# Side-chain edits in a minibinder against RlpA

The target is the bacterial protein RlpA, a probable endolytic peptidoglycan transglycosylase.

Target sequence: MRKVLGASELLNDFELFKLIAKNSDGGSGYLETGVASWYGGHFHGRRAADGSAYNMNKFTAAHKTLPFGSIVKVTNLRNNNSCVVKITDRGPFIEGRIIDLSRVAAEEIGMLGSGVSKVKIEVLGRV

Starting minibinder: HESPEEMFARLRAMTTSDYEEKVQTPEDGIRMIREIMEVVVGSEYEQEAVNTIIKIINIILRLR

In silico complex, binder last:
């Protein structure tokens, strides 16, 4: 049984927060590997599929099918850096690509320069 | 006792370096997140709080 977690629910349970902060592999429900890219700067301010404005300085991402508000840990398999993002948008619709990151997320995991990288994504919860 | 509006005016003014200075251990980050939640639950600032909390979580992850 899966429950949609709000922001208060996500952080009211200290054990859940520790799970989100420490989860690095198969401890969550959904895993996927594939190629990540990141939004070009001209997308800043455009409306994402969930109705929010894309802000390159917020930790957000696009995914084809994950529910909006999904909290996802993204690990860059090239350097093992990771970050957490919220799914706000749909896409990418290119075979082999699984996630488009905001600029700040791509910077955090060290993939700005490469433009693309192989990643692992892990669903931690949903807000 | 800060209102949600006052808190988010302050938080918006903080740079990434300001957050990094305040969050030097995972426990610092967890404490800051709890303080944010205590103020913003039920307010119009809940979605902005999610974005700030994710930023703090990413700083915590970097400390590990």
């Amino acid at each position: 049984m899966r429950k949609v977690l709000g922001a208060s629910e996500l952080l009211n349970d200290f054990e859940l927060f520790k799970l989100i902060a420490k989860n690095s592999d198969g401890g969550s429900g959904y895993l996927e590997t594939g190629v990540a890219s990141w939004y070009g700067g001209h997308f800043h301010g455009r409306r994402a599929a969930d109705g929010s404005a894309y802000n390159m300085n917020k930790f957000t991402a696009a995914h084809k099918t994950l529910p909006f508000g999904s909290i996802v840990k993204v690990t860059n398999l090239r350097n093992n850096n990771s970050c957490v993002v919220k799914i706000t948008d749909r896409g990418p619709f290119i075979e082999g690509r699984i996630i488009d990151l905001s600029r700040v997320a791509a910077e955090e995991i060290g993939m700005l320069g490469s433009g693309v990288s192989k990643v692992k994504i892990e669903v931690l919860g949903r807000v | 006792h800060e209102s949600p509006e006052e808190m988010f005016a302050r938080l918006r003014a903080m740079t990434t370096s300001d957050y990094e200075e305040k969050v030097q251990t995972p426990e610092d980050g967890i404490r800051m997140i709890r303080e944010i939640m205590e103020v913003v639950v039920g307010s119009e600032y809940e979605q902005e709080a999610v974005n700030t909390i994710i930023k703090i979580i990413n700083i915590i992850l970097r400390l590990r």

All structures here are computed, and each change in binding is a prediction model's judgment of the interface rather than a measurement.

## 1. Arginine 62 to asparagine

Arg62, in the binder's fourth helix, forms a salt bridge with the target's Glu108. With asparagine there, predicted affinity is lower than for the starting design. The model cannot place this mutant reliably, so we can only infer that a short, neutral side chain serves Glu108 less well.

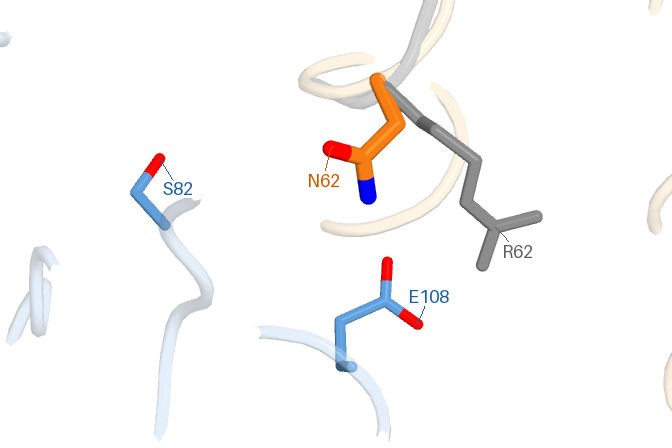
Arginine 62 (gray) to asparagine (orange), overlaid on the earlier pose, with the target's Ser82 and Glu108 in blue. Only one of the repeated predictions is pictured each time, with dashes for its possible hydrogen bonds; the text follows the consensus of the predictions, so the two can differ.

## 2. Isoleucine 57 to valine, leucine 61 to methionine

In the same helix, Ile57 rests against the target's Ile20 and Val84, while Leu61 just grazes Val84. The double mutant ranks worse than the start and has no dependable pose. Valine may leave a gap, or flexible methionine may fit less snugly, but the two effects cannot be separated.

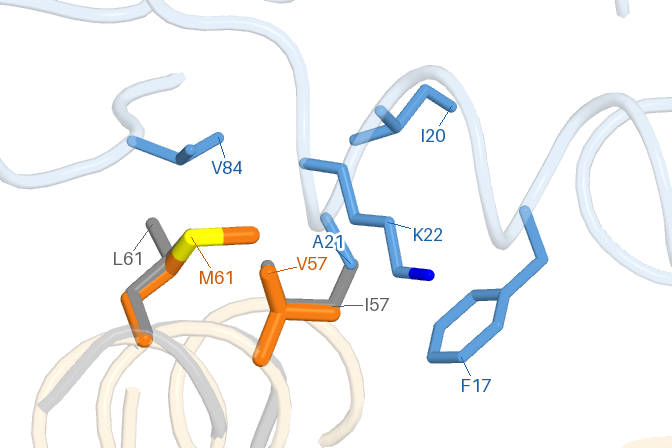
Isoleucine 57 to valine and leucine 61 to methionine, overlaid on the earlier pose near target Ile20, Ala21 and Val84.

## 3. Isoleucine 54 to tyrosine

The binder's Ile54, also in helix 4, sits against Phe59 on a target loop and Val84 on a target strand. Tyrosine makes predicted affinity fall sharply. Its contacts are uncertain, but a large ring with a polar hydroxyl probably fits this hydrophobic patch poorly.

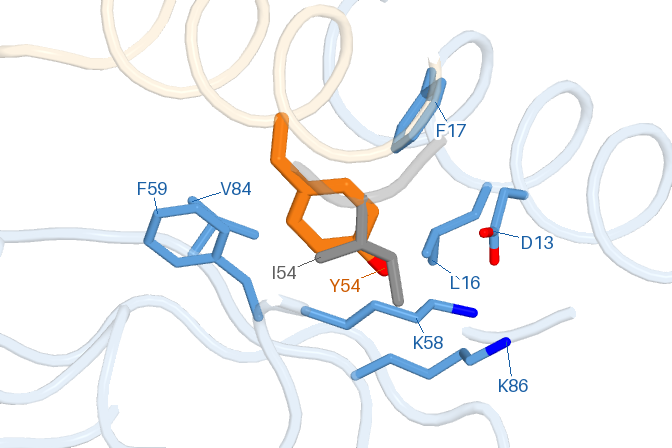
Isoleucine 54 to tyrosine, with target residues including Phe59, Val84 and Lys86.

## 4. Glutamate 46 to valine, arginine 62 to glutamine

Early in the binder's helix 4, Glu46 brushes the target's Ala7; at the far end, Arg62 pairs with the target's Glu108. Editing both leaves predicted affinity about the same, and the start remains the running best.

The binder shifts, with Val46 finding no lasting partner and Gln62 lying against Glu108. A long polar side chain may therefore stand in for the salt bridge, although the valine could be masking a cost.

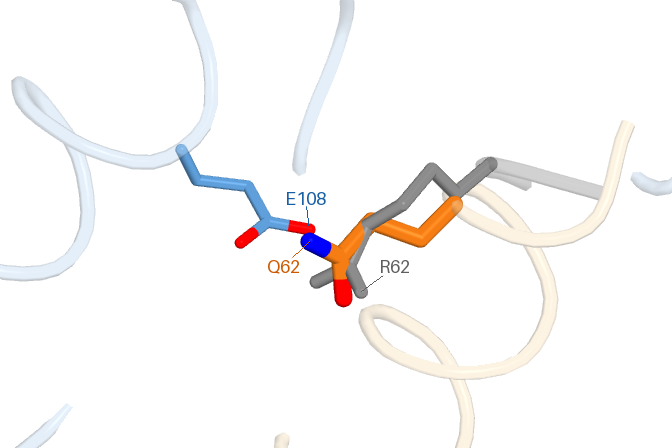
Arginine 62 to glutamine, beside the target's Glu108.

## 5. Isoleucine 54 to threonine

This edit keeps the branched shape of the binder's Ile54, which contacts target Phe59 and Val84, but shortens it and adds a hydroxyl. The mutant is expected to be a much weaker binder. No trustworthy pose emerges; the likely cost is lost hydrophobic surface, which branching alone cannot replace.

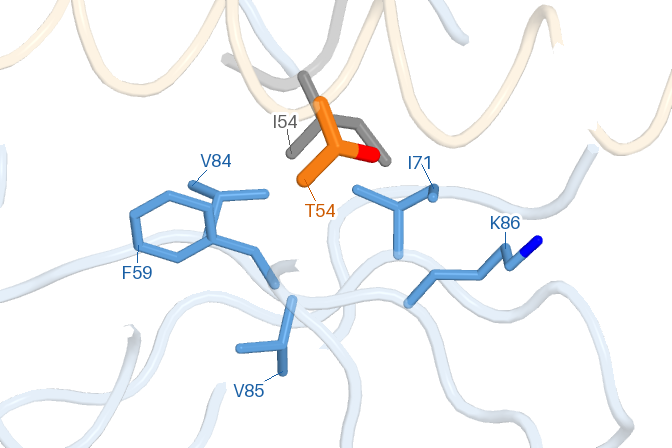
Isoleucine 54 to threonine, with target Phe59, Ile71 and Val84.

## 6. Valine 41 to leucine

Val41 lies in a binder loop, against the target's Ser8. With leucine, the design ranks about level with the running best, and the edit is not kept. The pose moves and Leu41 only skims the target's Leu5, so the extra carbon seems to find little to bury against.

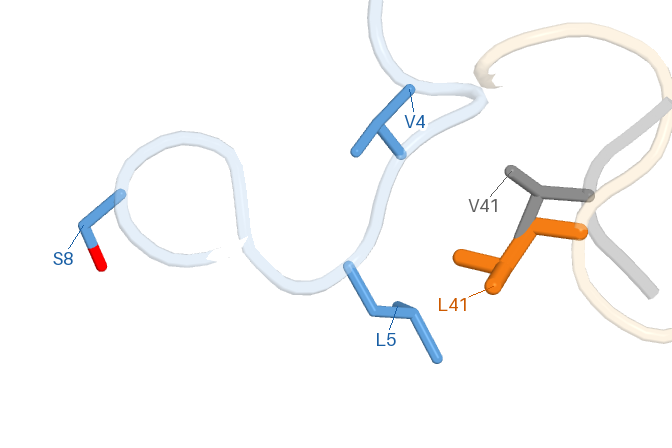
Valine 41 to leucine, near target Val4, Leu5 and Ser8.

## 7. Isoleucine 53 to leucine, isoleucine 54 to glutamate

The binder's Ile53 has no consistent contact with RlpA, whereas its neighbor Ile54 meets target Phe59 and Val84. By the model, this mutant is far less likely to bind, and its placement is unresolved. A charge on that hydrophobic patch is the natural suspect, though the leucine may contribute.

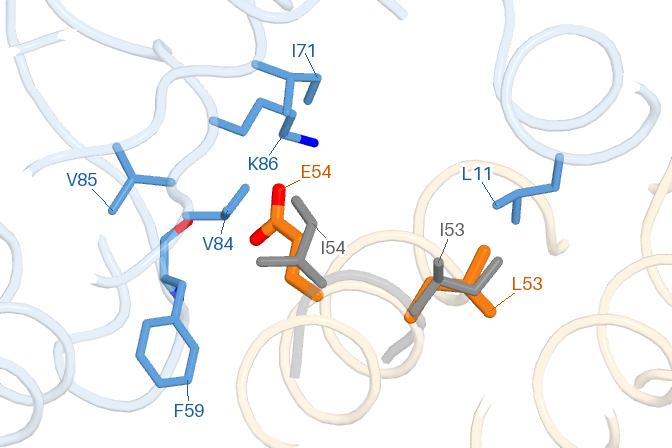
Isoleucine 53 to leucine and isoleucine 54 to glutamate, overlaid on the earlier pose near target Leu11, Phe59 and Val84.

## 8. Arginine 62 to threonine, arginine 64 to glutamate

The binder's Arg62 bridges to target Glu108, and its terminal Arg64 lies near another positive charge, target Lys73. Predicted affinity falls when both are replaced. Glutamate ought to suit a nearby lysine, but there is no reliable pose to show such a pairing. Threonine may be too short for Glu108, or the acidic terminus may itself be unfavorable.

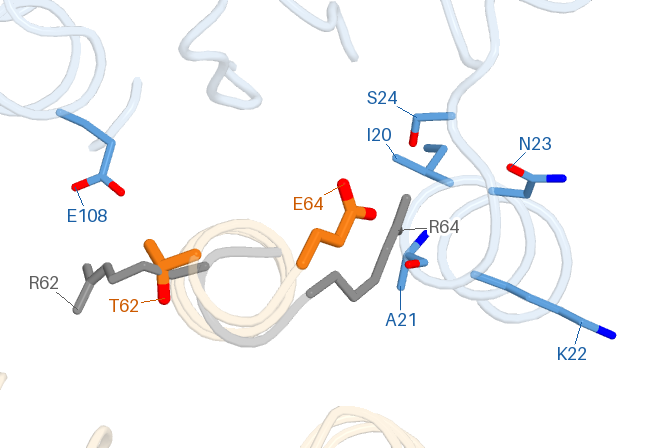
Arginine 62 to threonine and arginine 64 to glutamate, with target Ile20 through Ser24 and Glu108.

## 9. Isoleucine 54 to methionine

Here the binder residue facing target Phe59 and Val84 stays hydrophobic but loses its branch. The mutant ranks worse than the running best, though by less than the tyrosine or threonine mutants. The model settles on no clear arrangement; plausibly methionine supplies the nonpolar surface without isoleucine's compact shape.

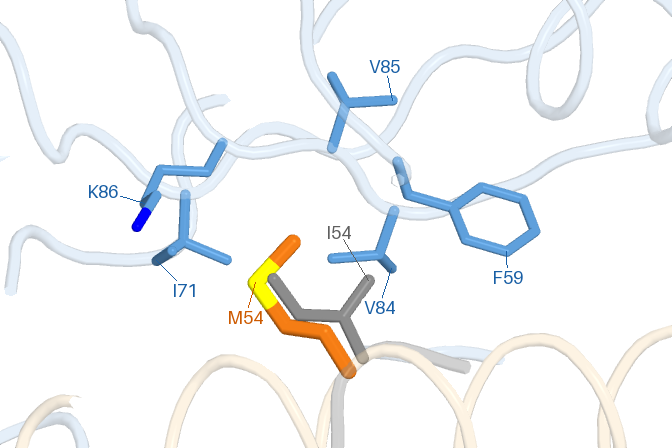
Isoleucine 54 to methionine, with target Phe59, Ile71 and Val84.

## 10. Asparagine 58 to glutamate

One helical turn beyond Ile54, the binder's Asn58 nestles against target Phe59, Cys83 and Val84 and hydrogen-bonds to the Val84 backbone. Predicted affinity is much lower with glutamate. The new contacts cannot be read, but glutamate is longer, charged and lacks the amide's hydrogen-bond donor, so that backbone bond is probably lost.

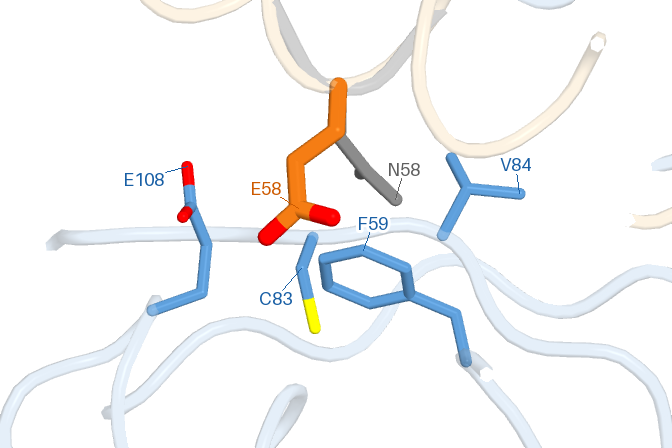
Asparagine 58 to glutamate, overlaid on the earlier pose near target Phe59, Cys83, Val84 and Glu108.

## 11. Asparagine 58 to tyrosine, arginine 62 to alanine

These edits replace the binder side chains that bond to the target's Val84 backbone and pair with its Glu108. The result is expected to be a weaker binder, and it docks in no convincing way. Both polar interactions are presumably gone, though we cannot apportion the loss.

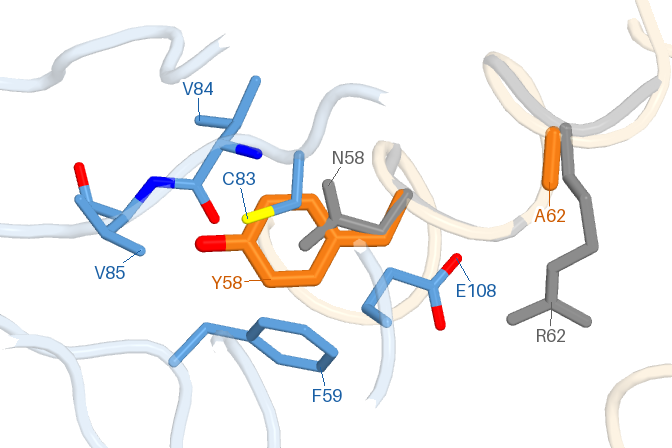
Asparagine 58 to tyrosine and arginine 62 to alanine, overlaid on the earlier pose near target Phe59, Val84 and Glu108.

## 12. Asparagine 58 to aspartate, leucine 61 to alanine

Both binder residues meet the target's Val84, Asn58 through its hydrogen bond and Leu61 only lightly. This mutant ranks far worse, with no reliable pose. Aspartate nearly matches asparagine in shape, which hints that the neutral amide matters, but trimming Leu61 could also remove useful packing.

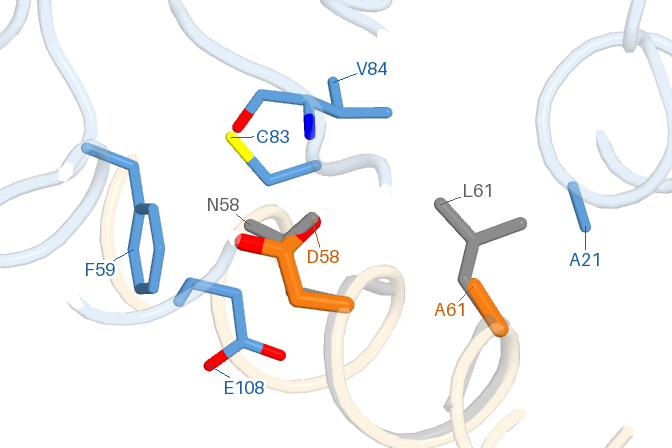
Asparagine 58 to aspartate and leucine 61 to alanine, overlaid on the earlier pose near target Phe59, Cys83 and Val84.

## 13. Isoleucine 54 to phenylalanine

Phenylalanine puts a nonpolar ring where the binder's Ile54 meets target Phe59 and Val84. Predicted affinity falls steeply. The complex is too uncertain to inspect, but since tyrosine fares similarly, the ring's bulk is a likelier problem than tyrosine's hydroxyl.

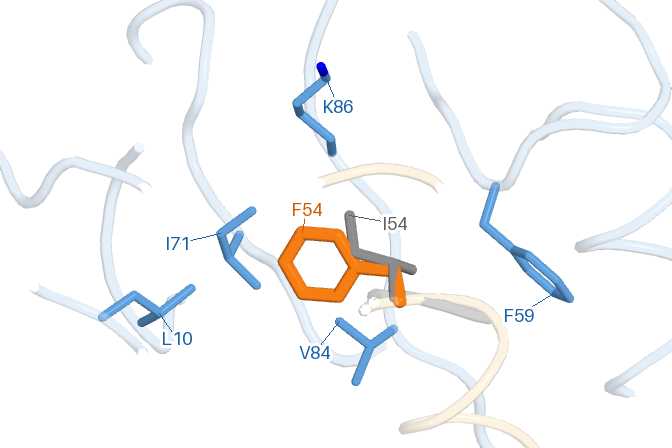
Isoleucine 54 to phenylalanine, overlaid on the earlier pose near target Phe59, Ile71 and Val84.

## 14. Arginine 64 to aspartate

This edit reverses the charge of the binder's last residue, which sits close to target Lys73. The model finds the mutant less likely to bind and gives it no firm placement. The starting contacts do not explain this, since removing a like-charge pair should help.

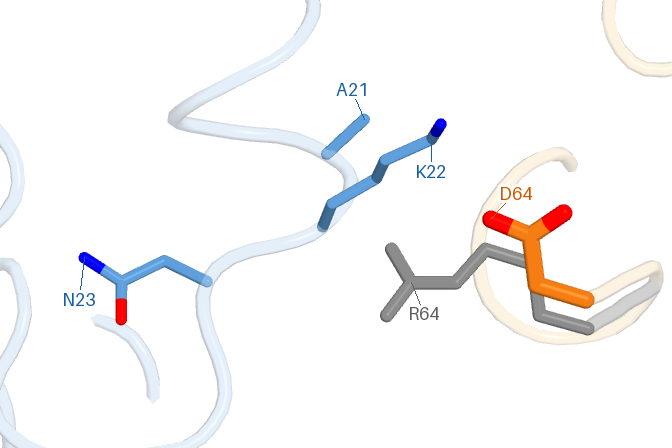
Arginine 64 to aspartate, overlaid on the earlier pose near target Ala21, Lys22 and Asn23.

## 15. Asparagine 58 to phenylalanine

An aromatic ring replaces the binder amide that touches target Phe59 and Cys83 and bonds to the Val84 backbone. A much weaker binder is expected. Without a credible pose the reason is an inference: phenylalanine cannot make that hydrogen bond and may crowd the strand.

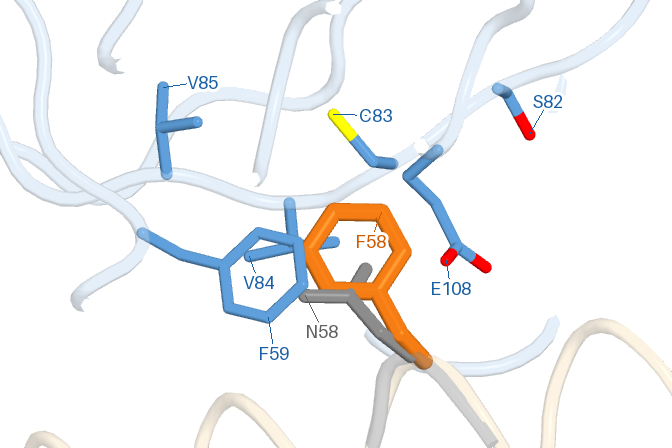
Asparagine 58 to phenylalanine, overlaid on the earlier pose near target Phe59, Cys83 and Val84.

## 16. Arginine 34 to phenylalanine, arginine 62 to alanine

Arg34, in the binder's third helix, leans on target Phe14, while binder Arg62 pairs with target Glu108. Predicted affinity is lower after these edits, so the start is still the running best. No dependable pose shows whether the new ring reaches Phe14. Alanine's inability to reach Glu108 could account for the drop, but neither edit is tested alone.

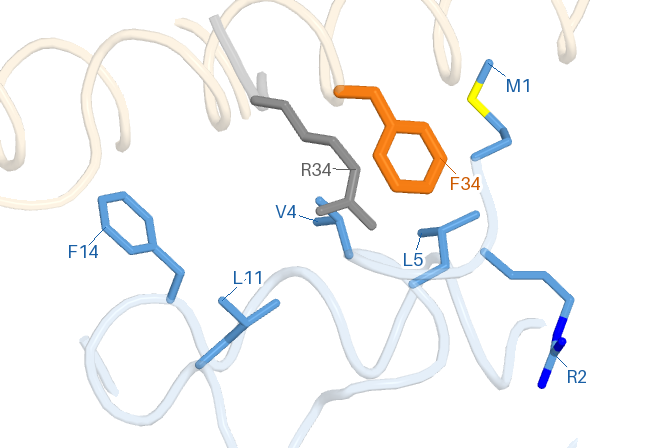
Arginine 34 to phenylalanine, with target residues including Leu5, Leu11 and Phe14.

## 17. Asparagine 51 to aspartate, arginine 64 to glutamine

Asn51, in the binder's helix 4, lies against the target's Lys58, and binder Arg64 is near the target's Lys73. Predicted affinity rises sharply, and this mutant becomes the running best, with both edits carried forward.

In a shifted pose, Asp51 still rests on Lys58 and now forms salt bridges with both that lysine and the target's Lys86. Gln64 has no persistent target contact. A carboxylate between the lysines is the most persuasive explanation, adding charge complementarity with almost no change in size. Relief of repulsion at the terminus may also help, and the two contributions are not isolated.

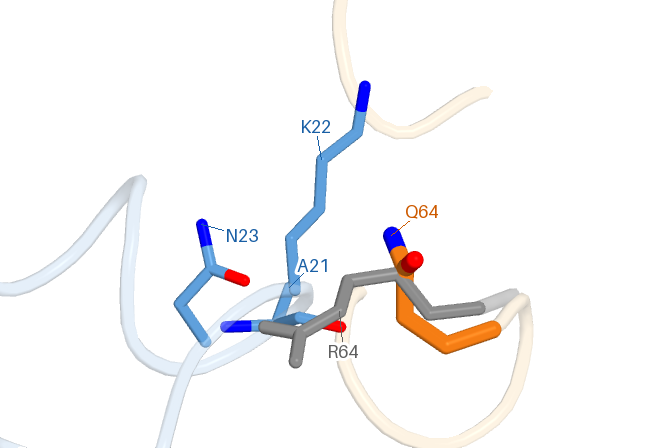
Arginine 64 to glutamine, with target Ala21, Lys22 and Asn23.

## 18. Glutamate 38 to arginine

In the running best, Glu38 of helix 3 makes no regular contact with RlpA. Reversing its charge leaves predicted affinity essentially unchanged, so glutamate stays. The pose adjusts and Arg38 just reaches the target's Leu10, a nonpolar side chain that presumably offers its charge little.

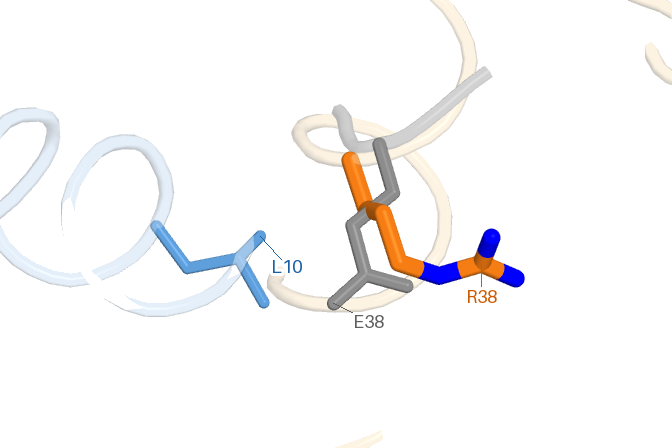
Glutamate 38 to arginine, beside the target's Leu10.

## 19. Lysine 55 to leucine

Lys55, next to Ile54 in the binder's helix 4, makes glancing contact with target Phe59. With leucine, predicted affinity is higher than for the running best, and the edit is kept.

Leu55 touches Phe59 just as lightly, so the contacts do not explain the gain. Leucine may steady the helix, or it may help to remove a positive charge from a helix that faces the target's Lys58 and Lys86.

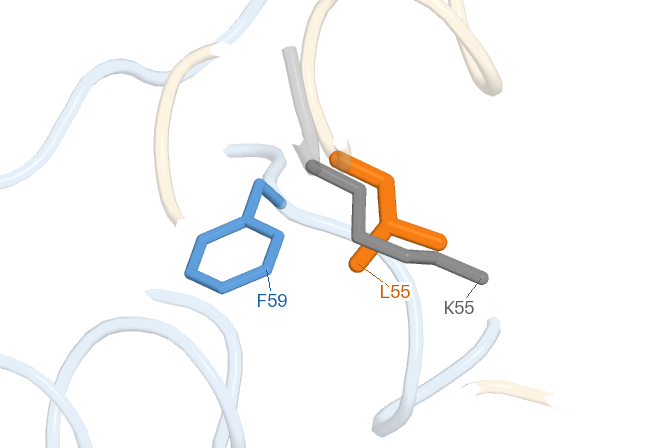
Lysine 55 to leucine, beside the target's Phe59.

## The final design and what RlpA wants

Mutant 19 is the overall best, carrying asparagine 51 to aspartate, lysine 55 to leucine and arginine 64 to glutamine. It ranks far better than the start, and the model is confident in its interface.

Final sequence: HESPEEMFARLRAMTTSDYEEKVQTPEDGIRMIREIMEVVVGSEYEQEAVDTIILIINIILRLQ

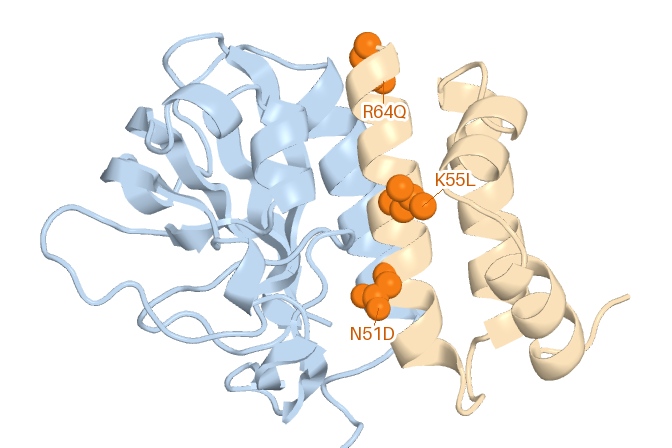
The whole final complex, with the target pale blue, the binder pale orange and side chains that differ from the start as orange spheres.

The predictions favor a binder whose fourth helix lies against the target's Phe59 and the strand from Cys83 to Lys86. Binder position 54 wants a compact, branched hydrophobe: isoleucine, which contacts Phe59, Val84 and Lys86, outranks every replacement tried. Position 58 wants asparagine, hydrogen-bonded to the Val84 backbone. On either side, the model favors aspartate at 51, facing target Lys58 and Lys86, and a long polar residue at 62, arginine or perhaps glutamine, facing target Glu108. Leucine is preferred to lysine at 55.

Hydrophobic contacts complete the modelled interface. The binder's Val50, Ile57 and Leu61 meet target Val127, Val84 and Cys83, respectively. Along the target's N-terminal helical region, binder Ile30 and Ile33 cover Phe14, Met37 covers Leu10 and Leu11, and Val41 meets Ala7, though most of these positions are not varied here.

The predictions argue against aromatic or polar residues at binder position 54, acidic or aromatic ones at 58, short side chains at 62 and an acidic residue at 64.